Interviewer: The target is a putative regulatory protein from Escherichia coli, possibly just one domain of it: MKRLRNKMTTEELAECLGVAKQTVNRWIREKGWKTEKFPGVKGGRARLILVDTQVCEFIQNTPSLP

The starting design is a 93-residue minibinder: SKEAELQIIAEDLLAEIEEKLKKLSDSDSVAEAKEIISDIKNIKKKLGKISGKSSIFLDFMDKLLFAIEDLGLKKLAEKITNFINLVEKIFGQ

What does the site look like?

Designer: The target presents Lys21, Gln22, Asn25, Arg26, Ile28, Arg29 and Glu30 on helices, Thr35, Lys37 and Arg47 on strands, and Arg45 on a loop. Every structure and binding outcome here is computed, not measured. The starting binder has no dependable predicted placement. Each design alters the parent sequence, meaning the best binder so far, and is compared with it.

Interviewer: Does D70K, in the binder's third helix, favour or disfavour binding?

Designer: It is predicted to disfavour binding. This reverses a charge, but neither version docks convincingly, so contacts offer no explanation. Asp70 stays.

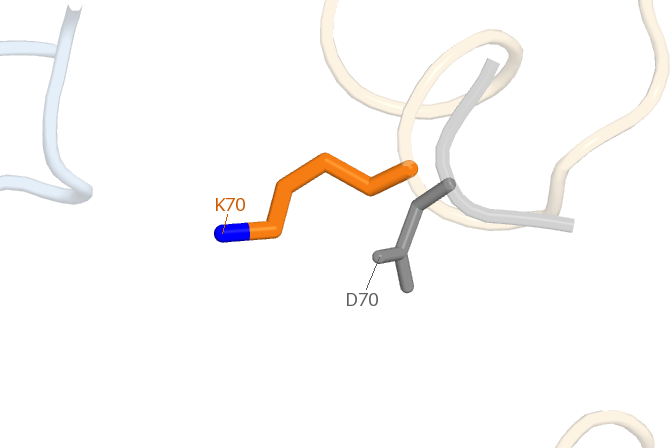
D70K, with the old binder laid onto the new pose, the old side chain gray, the new one orange, and no target residue (blue in close-ups) near enough to draw. The close-ups each come from a single predicted structure, whose polar contacts are dashed; only those that persist from model to model count as bonds in the text.

Interviewer: Are S29M and E35T in helix two, together with D70E, harmful or helpful?

Designer: Harmful, by prediction. Position 70 keeps its charge and position 35 loses one, but the placement remains uncertain and no single change can be blamed. All three are dropped.

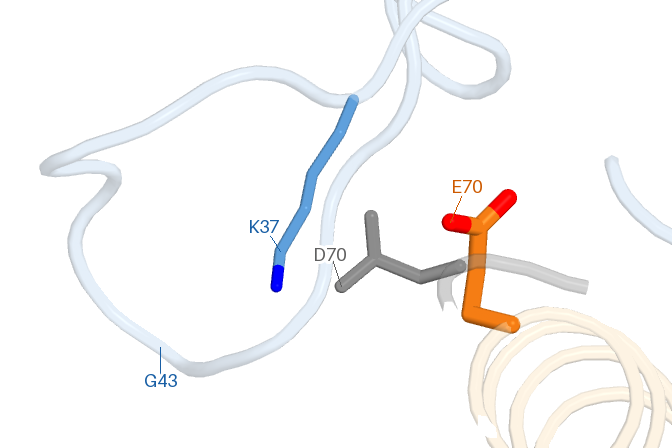
D70E with target Lys37 and Gly43.

Interviewer: What follows from D28S, D62E and I84K, in helices two, three and four respectively?

Designer: Decline, in predicted binding. The binder becomes more positive overall, which may suit this basic site poorly, though there are no trustworthy contacts to check. The parent sequence stands.

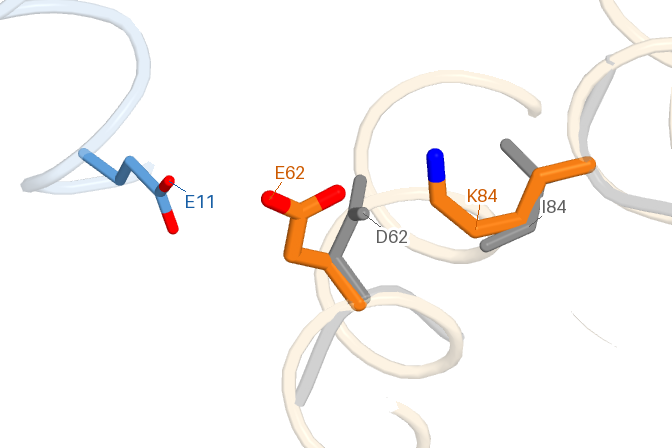
D62E and I84K with target Glu11, the old binder laid onto the new pose.

Interviewer: Does E32K, in helix two, make a better binder?

Designer: No, a worse one in the model. Another acid turns basic, and the binder still finds no clear position. Glu32 stays.

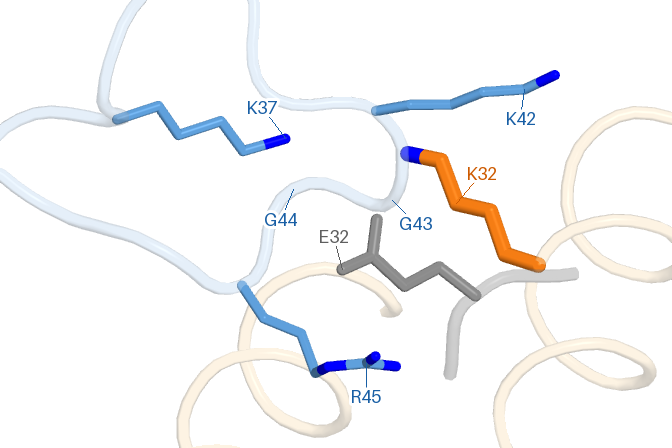
E32K with target Lys37, Lys42, Gly43, Gly44 and Arg45.

Interviewer: Does F66Q, in helix three, improve binding?

Designer: No, predicted binding worsens. A polar amide replaces a hydrophobic ring, but without a reliable complex the cause is unclear. Phe66 stays.

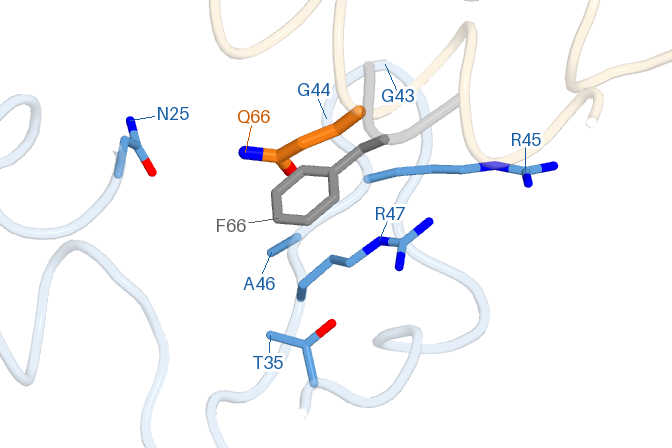
F66Q with target Asn25, Thr35, Gly43 to Ala46, and Arg47.

Interviewer: How does K63E, also in helix three, rank against the parent sequence?

Designer: Above it in predicted binding. The binder now has a credible pose, with Glu63 forming a salt bridge to target Arg45. A lysine would probably repel that arginine, whereas glutamate attracts it. This becomes the parent sequence.

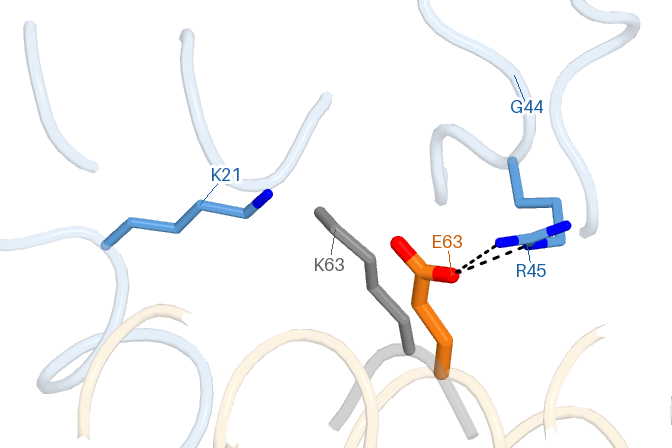
K63E with target Lys21, Gly44 and Arg45.

Interviewer: Do D59E and L65F in helix three, plus Q93N at the tail, favour or disfavour binding?

Designer: They are predicted to favour it. Asp59 only grazes target Gln22 and Asn25, while the longer Glu59 reaches a salt bridge with Lys21. Phe65 rests against target Arg29, as leucine does, and position 93 stays peripheral. Binder Glu88 also gains a salt bridge with target Arg26. The new charge pairs plausibly help, though the changes cannot be separated. All three carry forward.

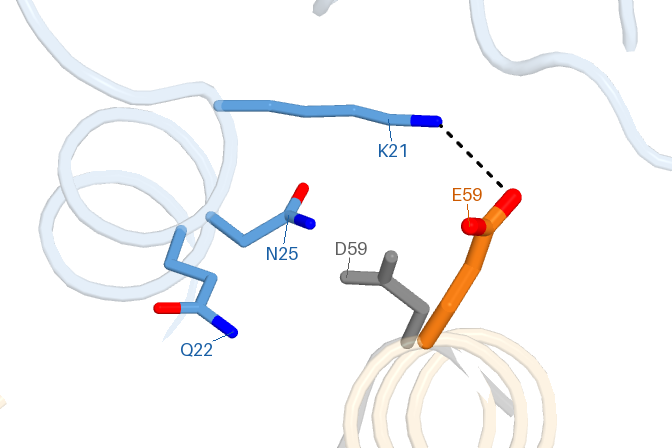
D59E with target Lys21, Gln22 and Asn25.

Interviewer: Are E63K and D70T, with T81I in helix four, harmful or helpful?

Designer: Very harmful, the prediction says, and the pose becomes unreliable. In the parent sequence, Glu63 pairs with target Arg45, Asp70 pairs with Arg47, and Thr81 lies against Arg29. Removing both acids, and restoring the lysine at 63, probably costs important attraction. None is kept.

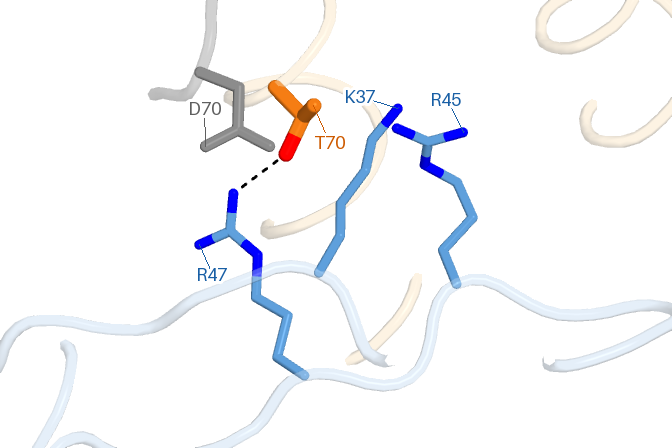
D70T with target Lys37, Arg45 and Arg47.

Interviewer: A verdict on I84M, in helix four?

Designer: Decline, as computed. Both side chains contact target Arg29, but that arginine loses its contact with binder Thr81 and its salt bridge with Glu88. Glu88 now lies against target Arg26 and near the like-charged Glu30. The flexible methionine may support this patch less well, so Ile84 stays.

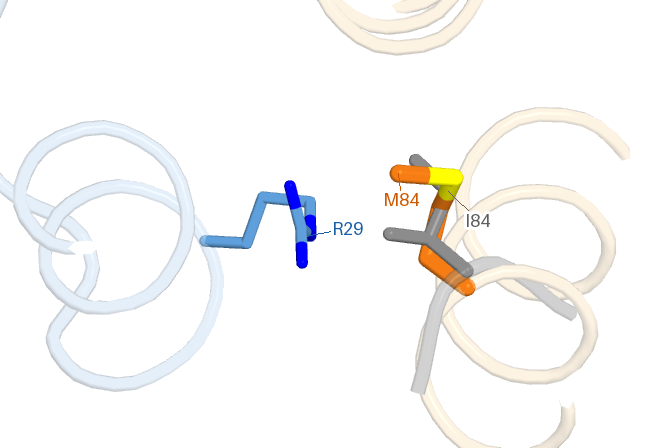
I84M with target Arg29.

Interviewer: Do D62H, E63W and F65D, all in helix three, make a better binder?

Designer: No, a far worse one by prediction, with no settled placement. In the parent sequence, Asp62 hydrogen-bonds to target Asn25 and pairs with Arg29, Glu63 holds Arg45, and Phe65 leans on Arg29. Losing all this together probably outweighs anything a new acid at 65 offers. The changes are discarded.

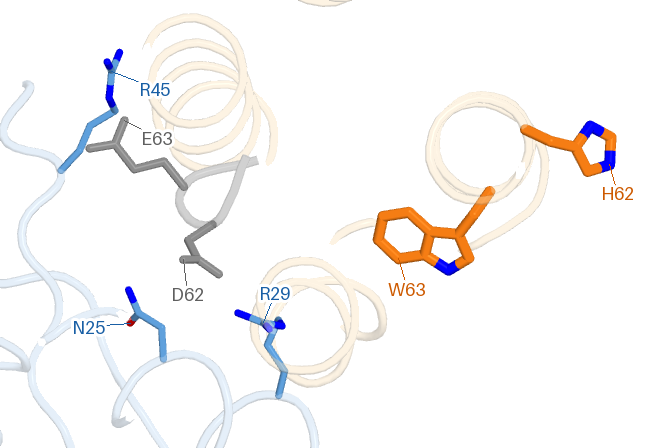
D62H and E63W with target Asn25, Arg29 and Arg45, the variant laid onto the earlier design's pose.

Interviewer: Does F65W improve binding?

Designer: Yes, in the model. The larger ring keeps the contact with target Arg29 and also reaches Ile28, while binder Phe66 gains contact with target Thr35. The broader packing appears to outweigh losing the salt bridge between binder Glu88 and Arg29. Trp65 joins the parent sequence.

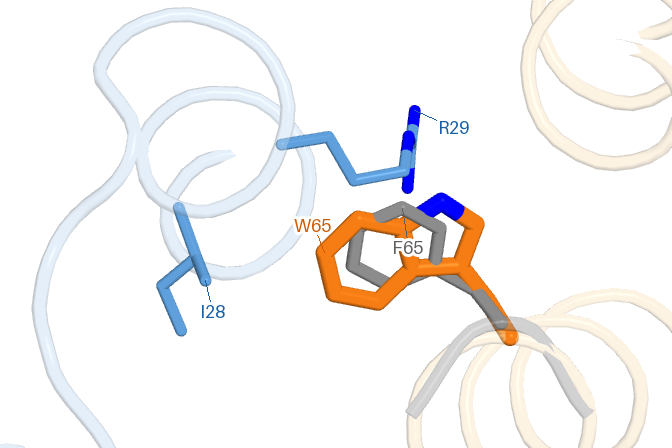
F65W with target Ile28 and Arg29.

Interviewer: Where does a design with F66Y, T81N and I84L rank?

Designer: Above the parent sequence in predicted binding. Tyr66 keeps phenylalanine's contacts with target Ile28 and Arg47, gives up Thr35, and hydrogen-bonds to Asn25. Asn81 adds a hydrogen bond to target Arg29, as does the unchanged binder Asn85, while Leu84 maintains the packing there. The added hydrogen bonds may explain the gain, but the credit is shared. All three are kept.

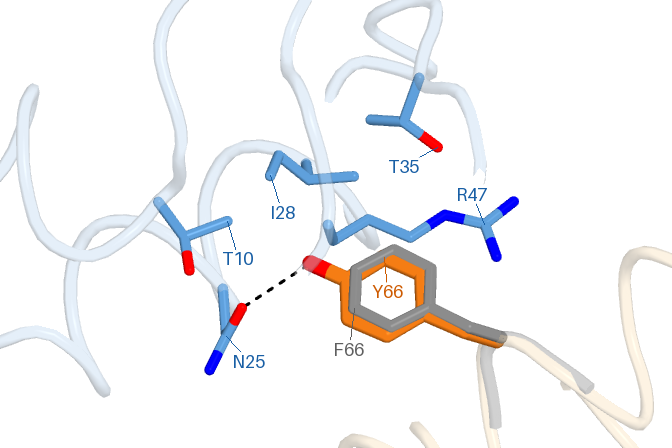
F66Y with target Thr10, Asn25, Ile28, Thr35 and Arg47.

Interviewer: Do E59D and E63L, with E88R in helix four, favour or disfavour binding?

Designer: They strongly disfavour predicted binding. The shorter Asp59 trades the salt bridge with target Lys21 for a hydrogen bond to Gln22. Leu63 touches target Gly44 and Arg45 but has no charge to offer. Arg88 puts a positive charge beside target Arg26, formerly its salt-bridge partner. Binder Glu32 and Glu35 also lose their bridges to target Lys37 and Arg45. So much lost charge pairing is the likely cause, and the parent sequence stands.

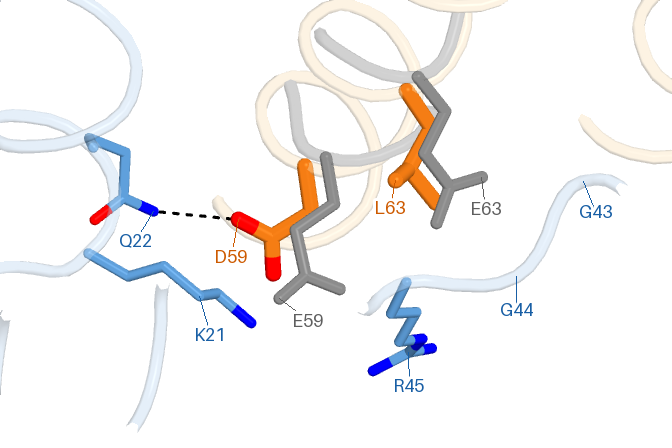
E63L and E59D with target Lys21, Gln22, Gly43, Gly44 and Arg45.

Interviewer: Are S51H, in a loop, D62Q and Y66L harmful or helpful?

Designer: Helpful, as modelled. Position 51 makes no lasting target contact either way. Gln62 gives up aspartate's salt bridge with target Arg29 and hydrogen bond to Asn25, instead lying against both and hydrogen-bonding to Arg29. Leu66 retains only the contact with target Arg47, and binder Leu58 now meets target Gln22. Helix three may sit more comfortably, but the contacts do not clearly explain the gain. All three carry forward.

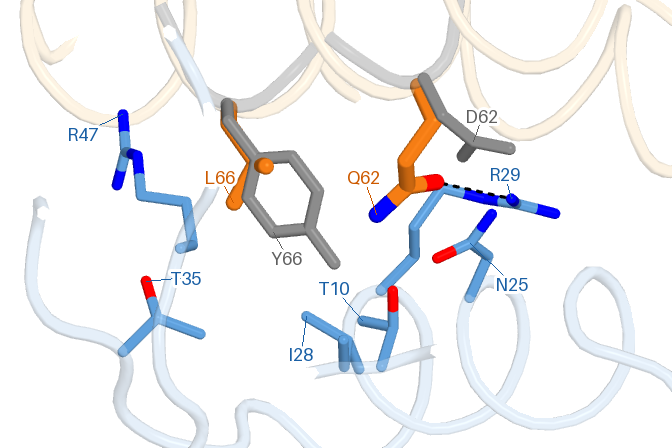
Y66L and D62Q with target Thr10, Asn25, Ile28, Arg29, Thr35 and Arg47.

Interviewer: What comes of Q62E, E63N and D70A?

Designer: Decline, and a steep one in the prediction. The binder no longer docks convincingly. The acids that pair with target Arg45 and Arg47 are gone, and a new acid in place of Gln62, which contacts Asn25 and Arg29, apparently cannot compensate. None is kept.

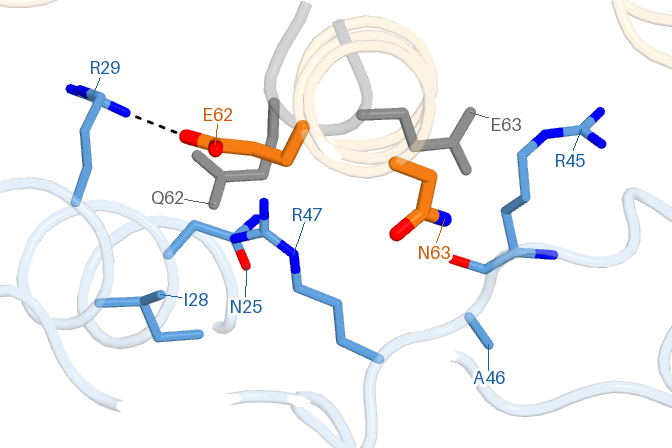
Q62E and E63N with target Asn25, Ile28, Arg29, Arg45, Ala46 and Arg47.

Interviewer: Do F60L, Q62E and E63F, all in helix three, make a better binder?

Designer: No, the model expects a far worse one, with an uncertain pose. Phe60 only brushes target Arg45, but Glu63's salt bridge to it is removed and Gln62 is again replaced. Keeping Asp70 is not enough. Losing Glu63 is the likeliest cause, though it is not isolated here. The parent sequence stands.

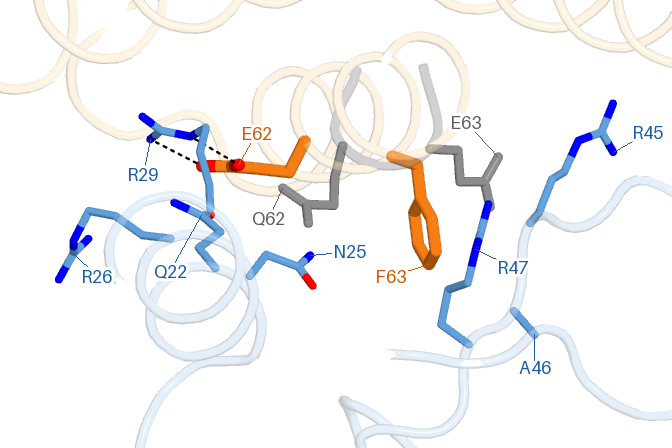
Q62E and E63F with target Gln22, Asn25, Arg26, Arg29, Arg45, Ala46 and Arg47.

Interviewer: Which design is best overall?

Designer: The one carrying S51H, D59E, D62Q, K63E, L65W, F66L, T81N, I84L and Q93N. Its predicted binding is far better than the start's, and its modelled interface is confident. Its sequence is: SKEAELQIIAEDLLAEIEEKLKKLSDSDSVAEAKEIISDIKNIKKKLGKIHGKSSIFLEFMQELWLAIEDLGLKKLAEKINNFLNLVEKIFGN

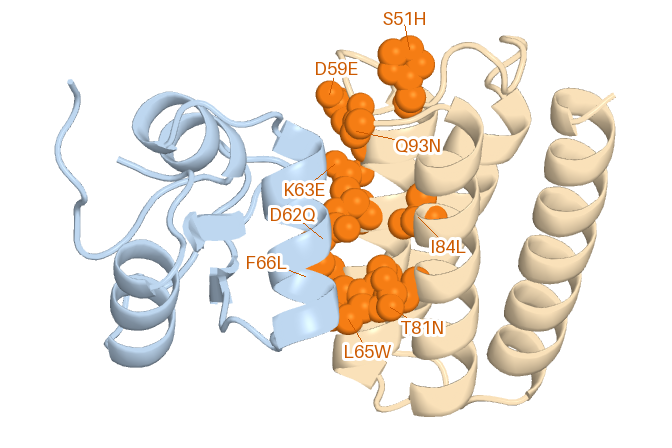
The final complex, with the target pale blue, the binder pale orange, and side chains that differ from the start as orange spheres.

Interviewer: What does this target want from a binder?

Designer: The predictions favour acids placed to meet its basic residues. Binder Glu63 is the clearest case, pairing with target Arg45 alongside Glu35 and Asp39, while Ile36 adds packing. Binder Glu32, Glu59, Asp70 and Glu88 pair with target Lys37, Lys21, Arg47 and Arg26 respectively.

Around target Arg29, the predictions favour packing and hydrogen bonds: a large aromatic at binder position 65, a branched hydrophobic residue at 84, and amides at 62, 81 and 85. Leucines at 58 and 66 rest against target Gln22 and Arg47. Many of these choices arrive in groups, so their individual worth is uncertain.

They argue against basic residues at binder positions 32, 63, 70 and 88, methionine at 84 and glutamine at 66. Above all, they favour keeping Glu63: every design that replaces it, always alongside other changes, is predicted to bind far worse.